# Mutational analysis of a minibinder against a bacterial DUF779 protein

The starting design is a 64-residue minibinder that rests its second and third helices against a bacterial DUF779 domain-containing protein.

Target sequence: MSVPDTHATHGPVPPAAANRALTEAEVGLVRHMLGNGNADAQQYLGQLDLLEVTPWRCGCGCSSIDFQVRGRPPAPAGVHILGDVVFGTGDDLAGIFIFSSQSMLSGIEVVGLTGAAPSFLPSPDMLRPWSDAAGTGTG

Starting binder sequence: QSSKEKLLELAEKNPSFRRLFRRFMEDEYNDPSEVIRIMSQVADVHGLDVTEEELYEIYEEVFQ

In silico complex, binder last:
């Protein structure tokens, strides 16, 4: 597939896996991160009732997820961060980011800060500001 | 090994880090300042004292 104009120019495309509803835990996490996010984040709370999780899965096994707002096309590439915090400790220390693209909620990215990214999404009570992790990375 | 070199190594060898930054680079109108802010916070996690100029140099090296 060529990089820049990767459009279907050949025969029929196989059926894609369907989006799914957010779990109750995922709704709680999104609501919490948007409610405690940056100045832009509050406006996205209205999209939560329309949010679905796409079938995309990261090849690395991390817990990052992509969203699609129901009734809208998939969000284009791009990342406008709405909130970011950390969770975990030691080798499990991770950053978590909620982001939009073109004014549509588009995903949560989980990034390992000292080792591999965790394979789970945190509960809101696990989240801490970046400053709590200062100097705690092992060299 | 300097703080800049340590941070560059972290950015280059961590697959989830590379994935996050690839998302930024795929946006024609991305704001490099968000990448720089995140890299600064990662440096703080590891106790690395890295200047803003050094952060931009790392950004260019990893993603250009």
């Amino acid at each position: 597939m060529s990089v820049p104009d990767t459009h279907a120019t050949h025969g029929p495309v196989p059926p894609a896996a369907a989006n799914r509803a957010l779990t109750e835990a995922e709704v709680g996490l999104v609501r919490h991160m948007l409610g405690n996010g940056n100045a832009d984040a509050q406006q996205y709370l209205g999209q939560l009732d329309l949010l679905e999780v796409t079938p995309w899965r990261c090849g690395c096994g991390c817990s990052s997820i992509d969203f699609q707002v129901r009734g809208r096309p998939p969000a284009p590439a791009g990342v406008h961060i709405l909130g970011d915090v950390v969770f975990g400790t030691g080798d499990d220390l991770a950053g978590i980011f909620i982001f939009s693209s073109q004014s549509m909620l588009s995903g949560i990215e989980v990034v390992g800060l000292t080792g591999a990214a965790p394979s789970f999404l945190p509960s809101p009570d696990m989240l801490r500001p970046w400053s709590d992790a200062a100097g705690t990375g092992t060299g | 090994q300097s703080s800049k070199e340590k941070l560059l190594e972290l950015a280059e060898k961590n697959p989830s880090f590379r994935r996050l930054f690839r998302r930024f680079m795929e946006d024609e109108y991305n704001d490099p300042s968000e990448v720089i802010r995140i890299m600064s916070q990662v440096a703080d996690v590891h106790g690395l004292d890295v200047t803003e100029e050094e952060l931009y140099e790392i950004y260019e090296e990893v993603f250009q």

Helix 2 of the binder lies across target strand residues Phe97, Phe99, Glu109 and Val111. Helix 3 runs from target Ile81 and Asp84 toward Trp130 and ends in backbone hydrogen bonds with target Gly135 to Gly137. All structures here are predicted, and each effect comes from comparing computed interfaces, without any measurement.

Each step mutates the best design so far, called the parent sequence. Mutations always refer to the binder.

Step 1. R19H replaces an arginine in helix 2 that forms a salt bridge with target Glu109. Predicted affinity is about the same. The histidine packs against target Trp56 and Cys58 instead, which may offset the missing charge pair. The mutation is not kept.

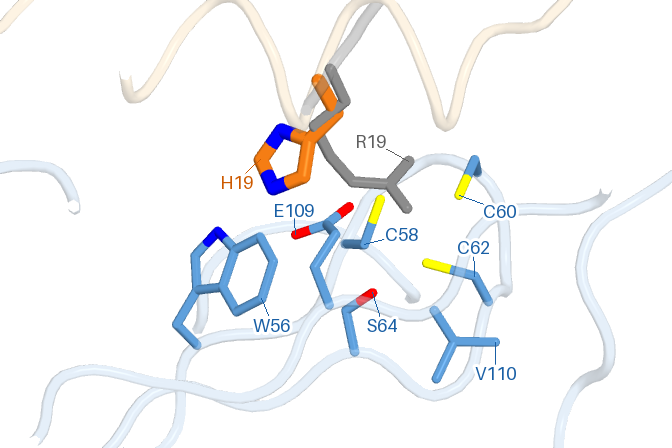
R19H near target Trp56, Cys58 and Glu109, with the old side chain in gray, the new one in orange and target residues in blue. In every panel, a dashed line is a polar contact in that particular model; the discussion ignores those that don't recur across predictions.

Step 2. N14K and L20E are made together. Binder Asn14, in a loop, hydrogen-bonds to the backbone of target Gly112, while Leu20, in helix 2, packs against target Phe97, Glu109 and Val111. The modelled interaction gets far weaker, and the binder can no longer be placed reliably. A carboxylate on a hydrophobic patch, beside a target glutamate, is a plausible cause, although the two mutations cannot be separated. Both are discarded.

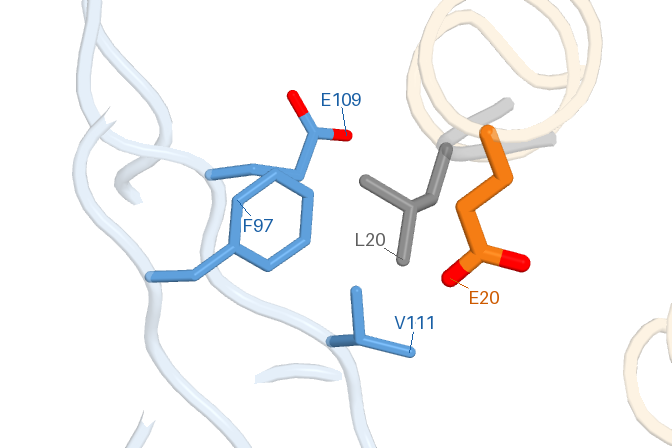
L20E with target Phe97, Glu109 and Val111.

Step 3. E34V alters a helix 3 glutamate that only grazes target Ile81. Predicted affinity is lower. The valine packs against target Ile81 and Phe97, but farther along the helix, binder Asp44 loses its backbone hydrogen bond to target Gly135, and Val45 leaves target Trp130. The new packing may come at the cost of shifting the helix. The parent sequence stands.

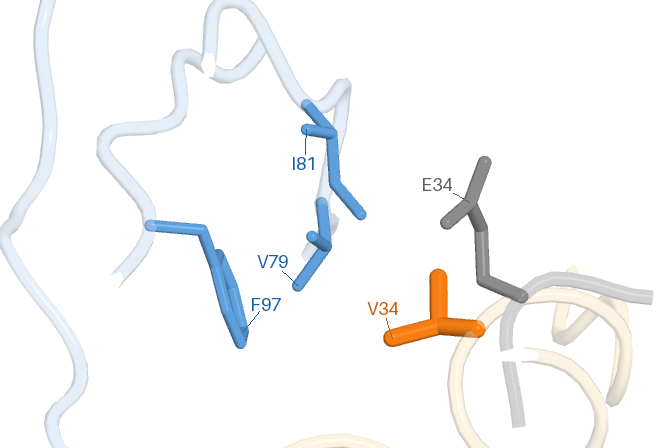
E34V with target Val79, Ile81 and Phe97, the old binder superimposed on the new pose.

Step 4. R37S shortens a helix 3 residue that forms a salt bridge with target Asp84. The result is a weaker modelled interaction. Serine makes no lasting contact, and binder Gln41 switches its hydrogen bond from target Trp130 to Asp84. In this setting the neutral amide is probably a poor substitute for the charge pair, and Arg37 stays.

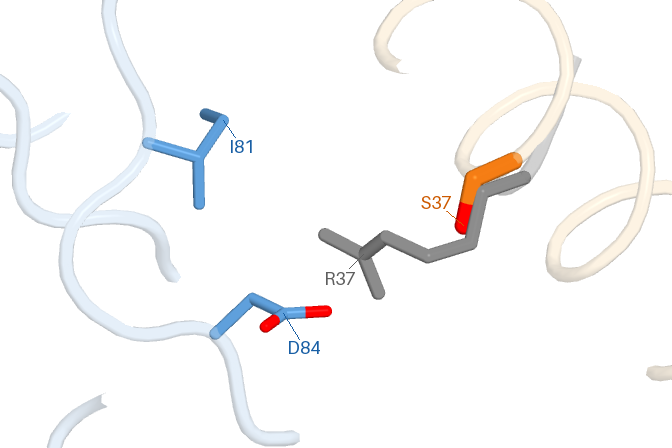
R37S with target Ile81 and Asp84.

Step 5. V45I adds a methyl group near the end of helix 3, where the valine packs against target Trp130 and Ala133 and makes backbone hydrogen bonds with Gly135, Thr136 and Gly137. Predicted affinity falls. Isoleucine also reaches target Leu93 and Leu113, but the backbone bonds at this position disappear. The extra bulk may prevent the close approach they need, and the mutation is dropped.

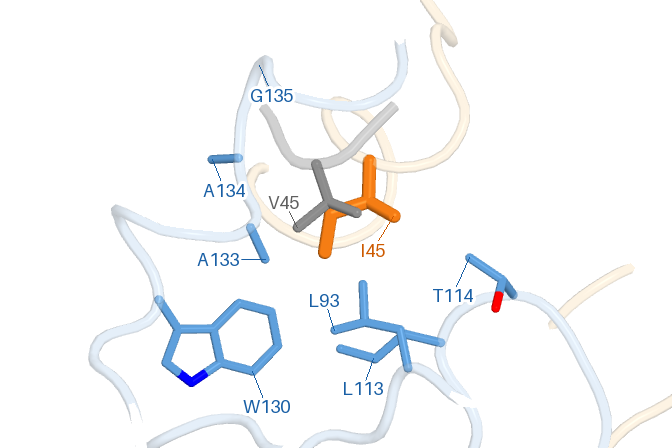
V45I among target Leu93, Leu113, Trp130, Ala133 and Gly135.

Step 6. D27L changes a loop aspartate that lies against target Gly78. The modelled interaction is essentially unchanged. Leucine packs on target Val79, while binder Ser16 and Phe17 slip off target Val111 and Ser16 settles by target Gly112 and Gly115. These gains and losses appear to cancel, so the parent sequence is retained.

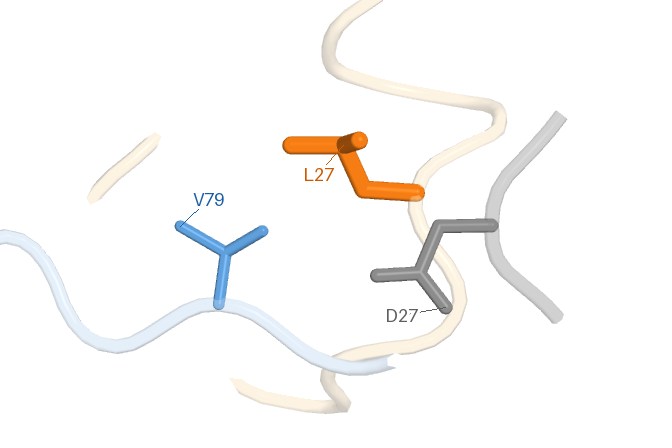
D27L with target Val79, the old binder superimposed on the new pose.

Step 7. F17L replaces a helix 2 phenylalanine that packs against target Val111. Predicted affinity is higher. Leucine touches the same valine, and the only other change is the loss of the hydrogen bond from binder Gln41 to target Trp130. The contacts do not explain the gain, though a smaller aliphatic side chain may fit more easily. This design becomes the parent sequence.

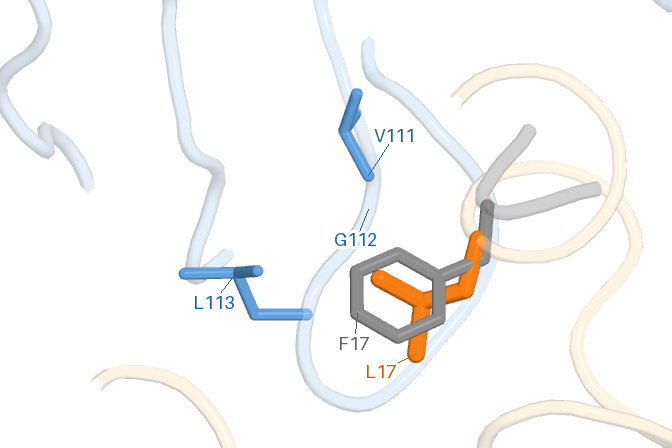
F17L with target Val111, Gly112 and Leu113.

Step 8. R23E reverses the charge of a helix 2 residue that forms salt bridges with target Asp66 and Glu109 and packs against Val79. Predicted affinity hardly moves. The glutamate has no stable contact, binder Leu17 shifts from target Val111 to Leu113, and binder Phe24 gains target Phe99. This repacking may compensate, or the salt bridges may contribute little, since exposed charges are also well solvated by water. Arg23 is retained.

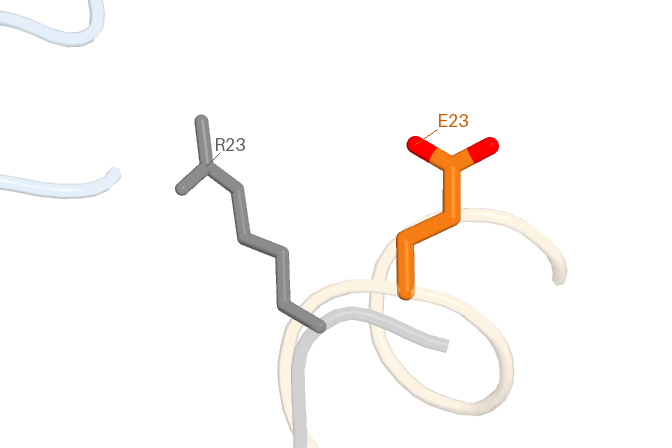
R23E, with the old binder superimposed on the new pose and no target residue close enough to be drawn.

Step 9. D27S changes the loop aspartate, which in the current parent sequence touches target Gly78 and hydrogen-bonds to the backbone of Val79. The modelled interaction holds about steady. Serine preserves both contacts, suggesting that the negative charge is dispensable here. The mutation is not carried forward.

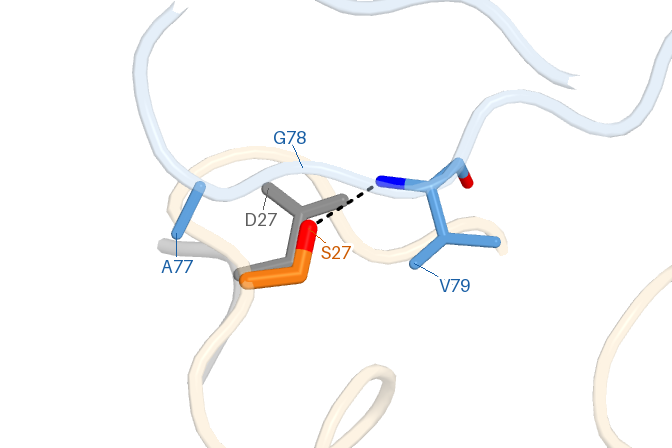
D27S beside target Ala77, Gly78 and Val79.

Step 10. L20Y and F24W enlarge two helix 2 residues. The leucine packs against target Phe97, Glu109 and Val111, and the phenylalanine against target Val79 and Ile81. Together they lower predicted affinity. Both new rings keep the same partners, but binder Ser16 and Leu17 lose target Val111, and Arg23 loses its salt bridge to target Asp66. The added volume may displace the helix, though neither mutation can be singled out. Both are set aside.

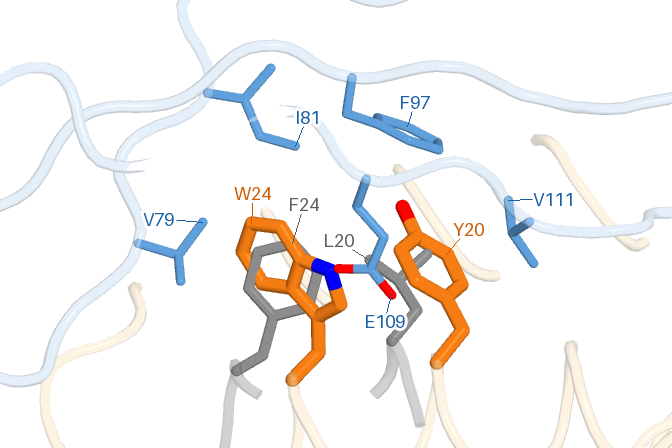
L20Y and F24W against target Val79, Ile81, Phe97, Glu109 and Val111.

Step 11. L20R puts a positive charge in place of the leucine that contacts target Phe97, Glu109 and Val111. Predicted affinity is far lower, and no dependable binding pose emerges. Although arginine could in principle pair with target Glu109, the cost of burying its charge probably dominates. Together with steps 2 and 10, this points to a site suited to a medium-sized nonpolar residue. Leu20 stays.

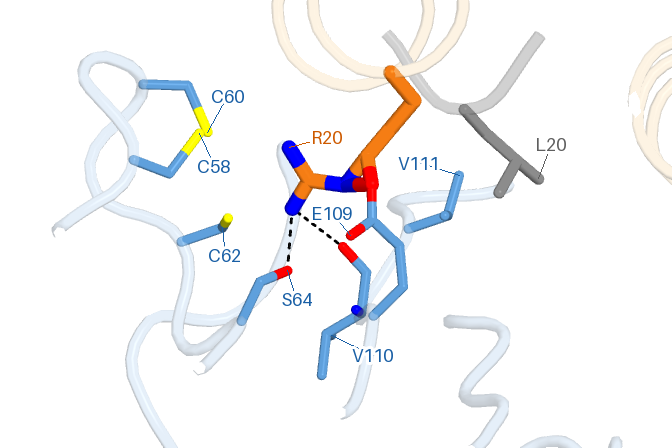
L20R near target Ser64, Glu109 and Val111.

Step 12. E34D removes one methylene from the helix 3 glutamate that makes only marginal contact with target Ile81. The modelled interaction gets far stronger. Aspartate packs against that isoleucine and hydrogen-bonds to its backbone. The preceding binder loop also engages, with Asp27 on target Ala77 and Tyr29 both packing on target Pro76 and pairing backbones with Ala77. A few contacts are lost, including the salt bridge from binder Arg23 to target Asp66.

The shorter side chain probably sets its carboxylate against the target backbone at a distance that lets the loop close in. The valine of step 3 cannot make such a side-chain hydrogen bond. E34D joins F17L in the parent sequence.

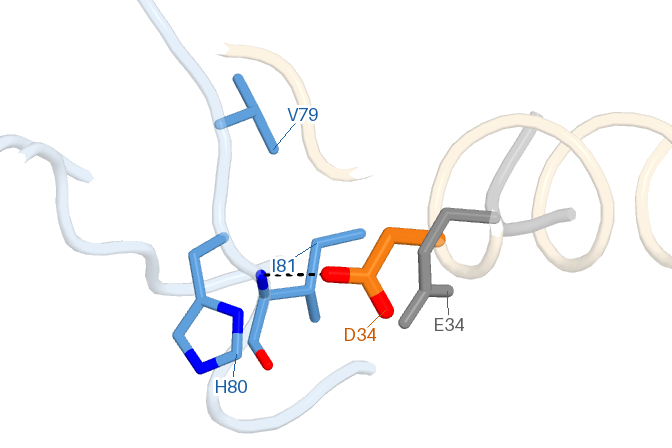
E34D with target Val79, His80 and Ile81.

Step 13. N30T and I38F are introduced together. Binder Asn30, in the loop, hydrogen-bonds to the backbone of target Val79, and Ile38, in helix 3, packs against target Ile81 and Asp84. Predicted affinity rises. Threonine keeps the hydrogen bond and adds packing on that valine, while phenylalanine reaches target Val111 and Trp130. Binder Phe24 gains target Val79 and Phe97, although Arg37 loses its salt bridge with target Asp84. Fuller hydrophobic packing is a likely explanation, but the credit belongs to the pair. Both enter the parent sequence.

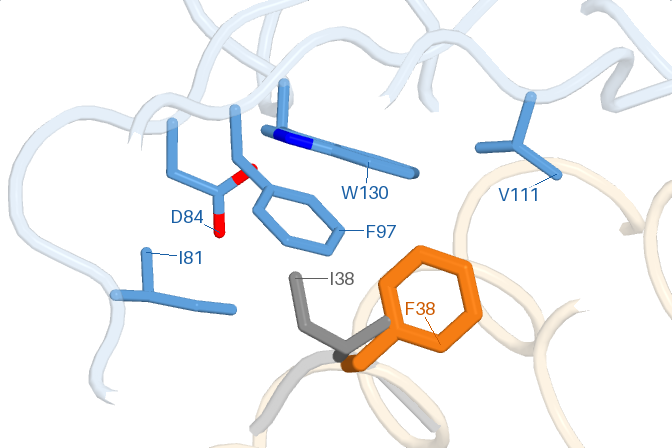
I38F among target Ile81, Asp84, Phe97, Val111 and Trp130.

Step 14. L17I exchanges the helix 2 leucine on target Val111 for its isomer. There is no appreciable change in the modelled interaction. Isoleucine packs on target Leu113 instead, while binder Phe24 loses target Phe97 and Val42 loses target Trp130. The position seems to accept either aliphatic shape, and leucine remains.

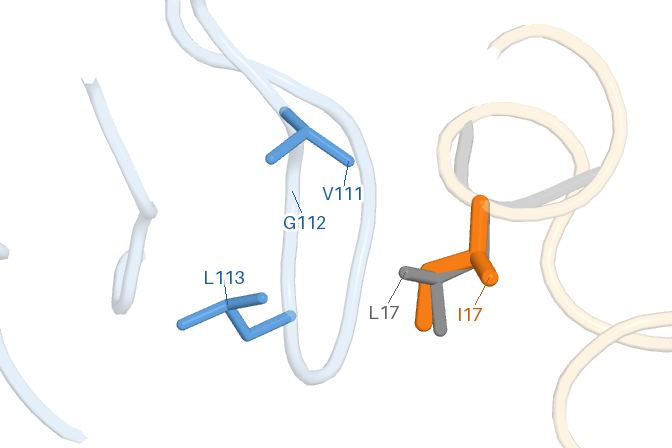
L17I with target Val111, Gly112 and Leu113.

Step 15. R23Y is combined with F38I, which restores the starting residue in helix 3. The arginine packs against target Val79 and Phe99 and forms a salt bridge with Glu109, and the phenylalanine contacts target Val111 and Trp130. The modelled interaction becomes far weaker. Tyrosine keeps only target Val79, isoleucine touches only target Ile81, and binder Tyr29 loses its contact with target Pro76 and its backbone bond to Ala77. Since step 8 tolerates losing the arginine, the missing phenylalanine ring or the bulk of tyrosine may matter more than charge, but the effects are not separated. Neither mutation is kept.

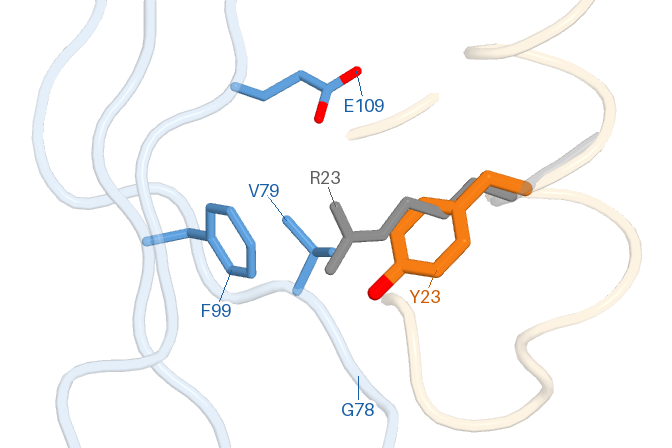
R23Y with target Gly78, Val79, Phe99 and Glu109.

Step 16. Y29E replaces the loop tyrosine that packs against target Pro76 and Gln102 and shares a backbone hydrogen bond with Ala77. Predicted affinity drops. Glutamate merely brushes target Ala77 and Gly78, and binder Asp31 loses its hydrogen bond to target His80. Aromatic rings pack well against proline, and this one probably holds the loop in position for its hydrogen bonds. Tyr29 is retained.

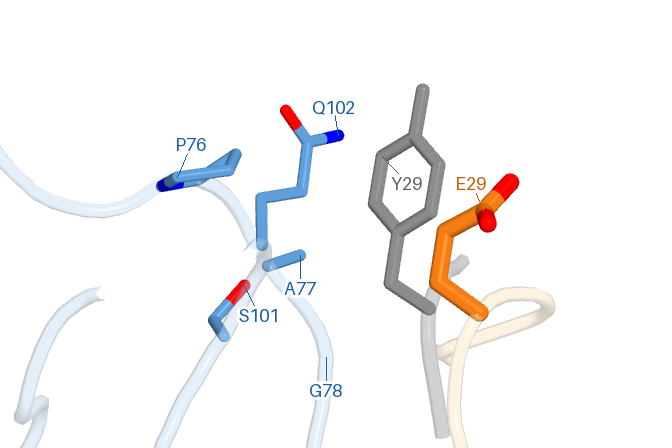
Y29E near target Pro76, Ala77, Gly78 and Gln102.

Step 17. D44A trims a helix 3 aspartate whose backbone hydrogen-bonds to that of target Gly135. Predicted affinity stays roughly level. Alanine makes the same bond, as expected for a contact that does not involve the side chain. The parent sequence is unchanged.

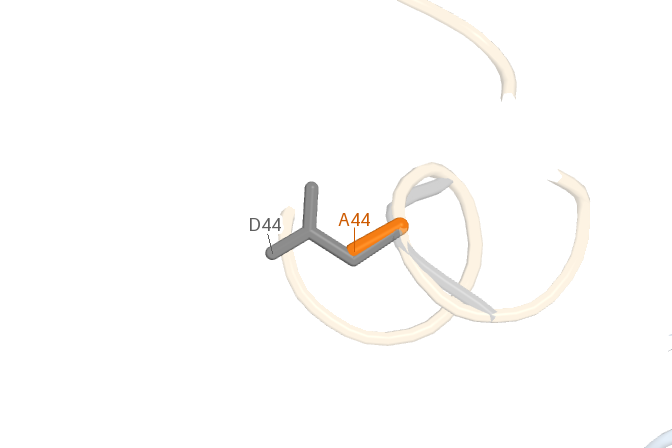
D44A, with no target residue near enough to be drawn.

Step 18. F38N puts a small polar residue in place of the helix 3 phenylalanine that packs against target Val111 and Trp130. The modelled interaction weakens. Asparagine scarcely reaches the tryptophan and binder Asn14 loses its hydrogen bond to target Gly112, while the salt bridge from binder Arg37 to target Asp84 returns. This single mutation supports a role for nonpolar bulk at position 38, though it does not show how much of the gain in step 13 is due to the ring. It is discarded.

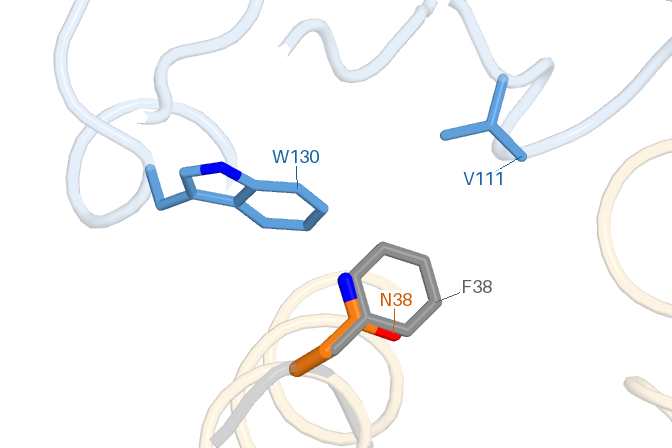
F38N with target Val111 and Trp130.

The best design overall is that of step 13, carrying F17L, N30T, E34D and I38F. Its interface is modelled with confidence, and its predicted affinity is far higher than that of the starting design.

Final binder sequence: QSSKEKLLELAEKNPSLRRLFRRFMEDEYTDPSDVIRFMSQVADVHGLDVTEEELYEIYEEVFQ

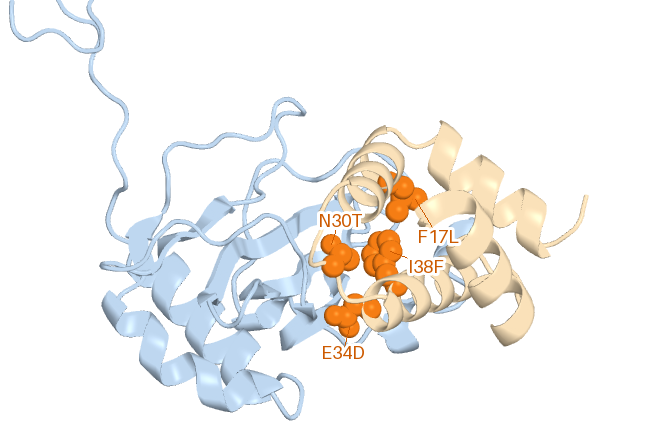
The final complex, with the target in pale blue, the binder in pale orange and the side chains that differ from the start as orange spheres.

For this target, the predictions favor a binder with a well-fitted hydrophobic center. That means leucine at binder position 20 against target Phe97 and Val111, leucine or isoleucine at 17, and phenylalanine at 38 between target Val111 and Trp130. They also favor hydrogen bonds to the target backbone on either side. On one side, binder Asp34 bonds to target Ile81 and Thr30 to Val79, while the ring of Tyr29 rests on target Pro76. On the other, a compact Val45 accompanies backbone bonds to target Gly135 to Gly137.

Binder positions 19, 27 and 44 tolerate the substitutions tried. Salt bridges matter unevenly: Arg19 and Arg23 can each be replaced with little predicted effect, whereas removing Arg37 from the starting design is costly. The predictions argue against charge at binder position 20, enlarging 20 and 24 together, valine at 34, extra bulk at 45, and giving up the rings at 29 and 38 for polar side chains.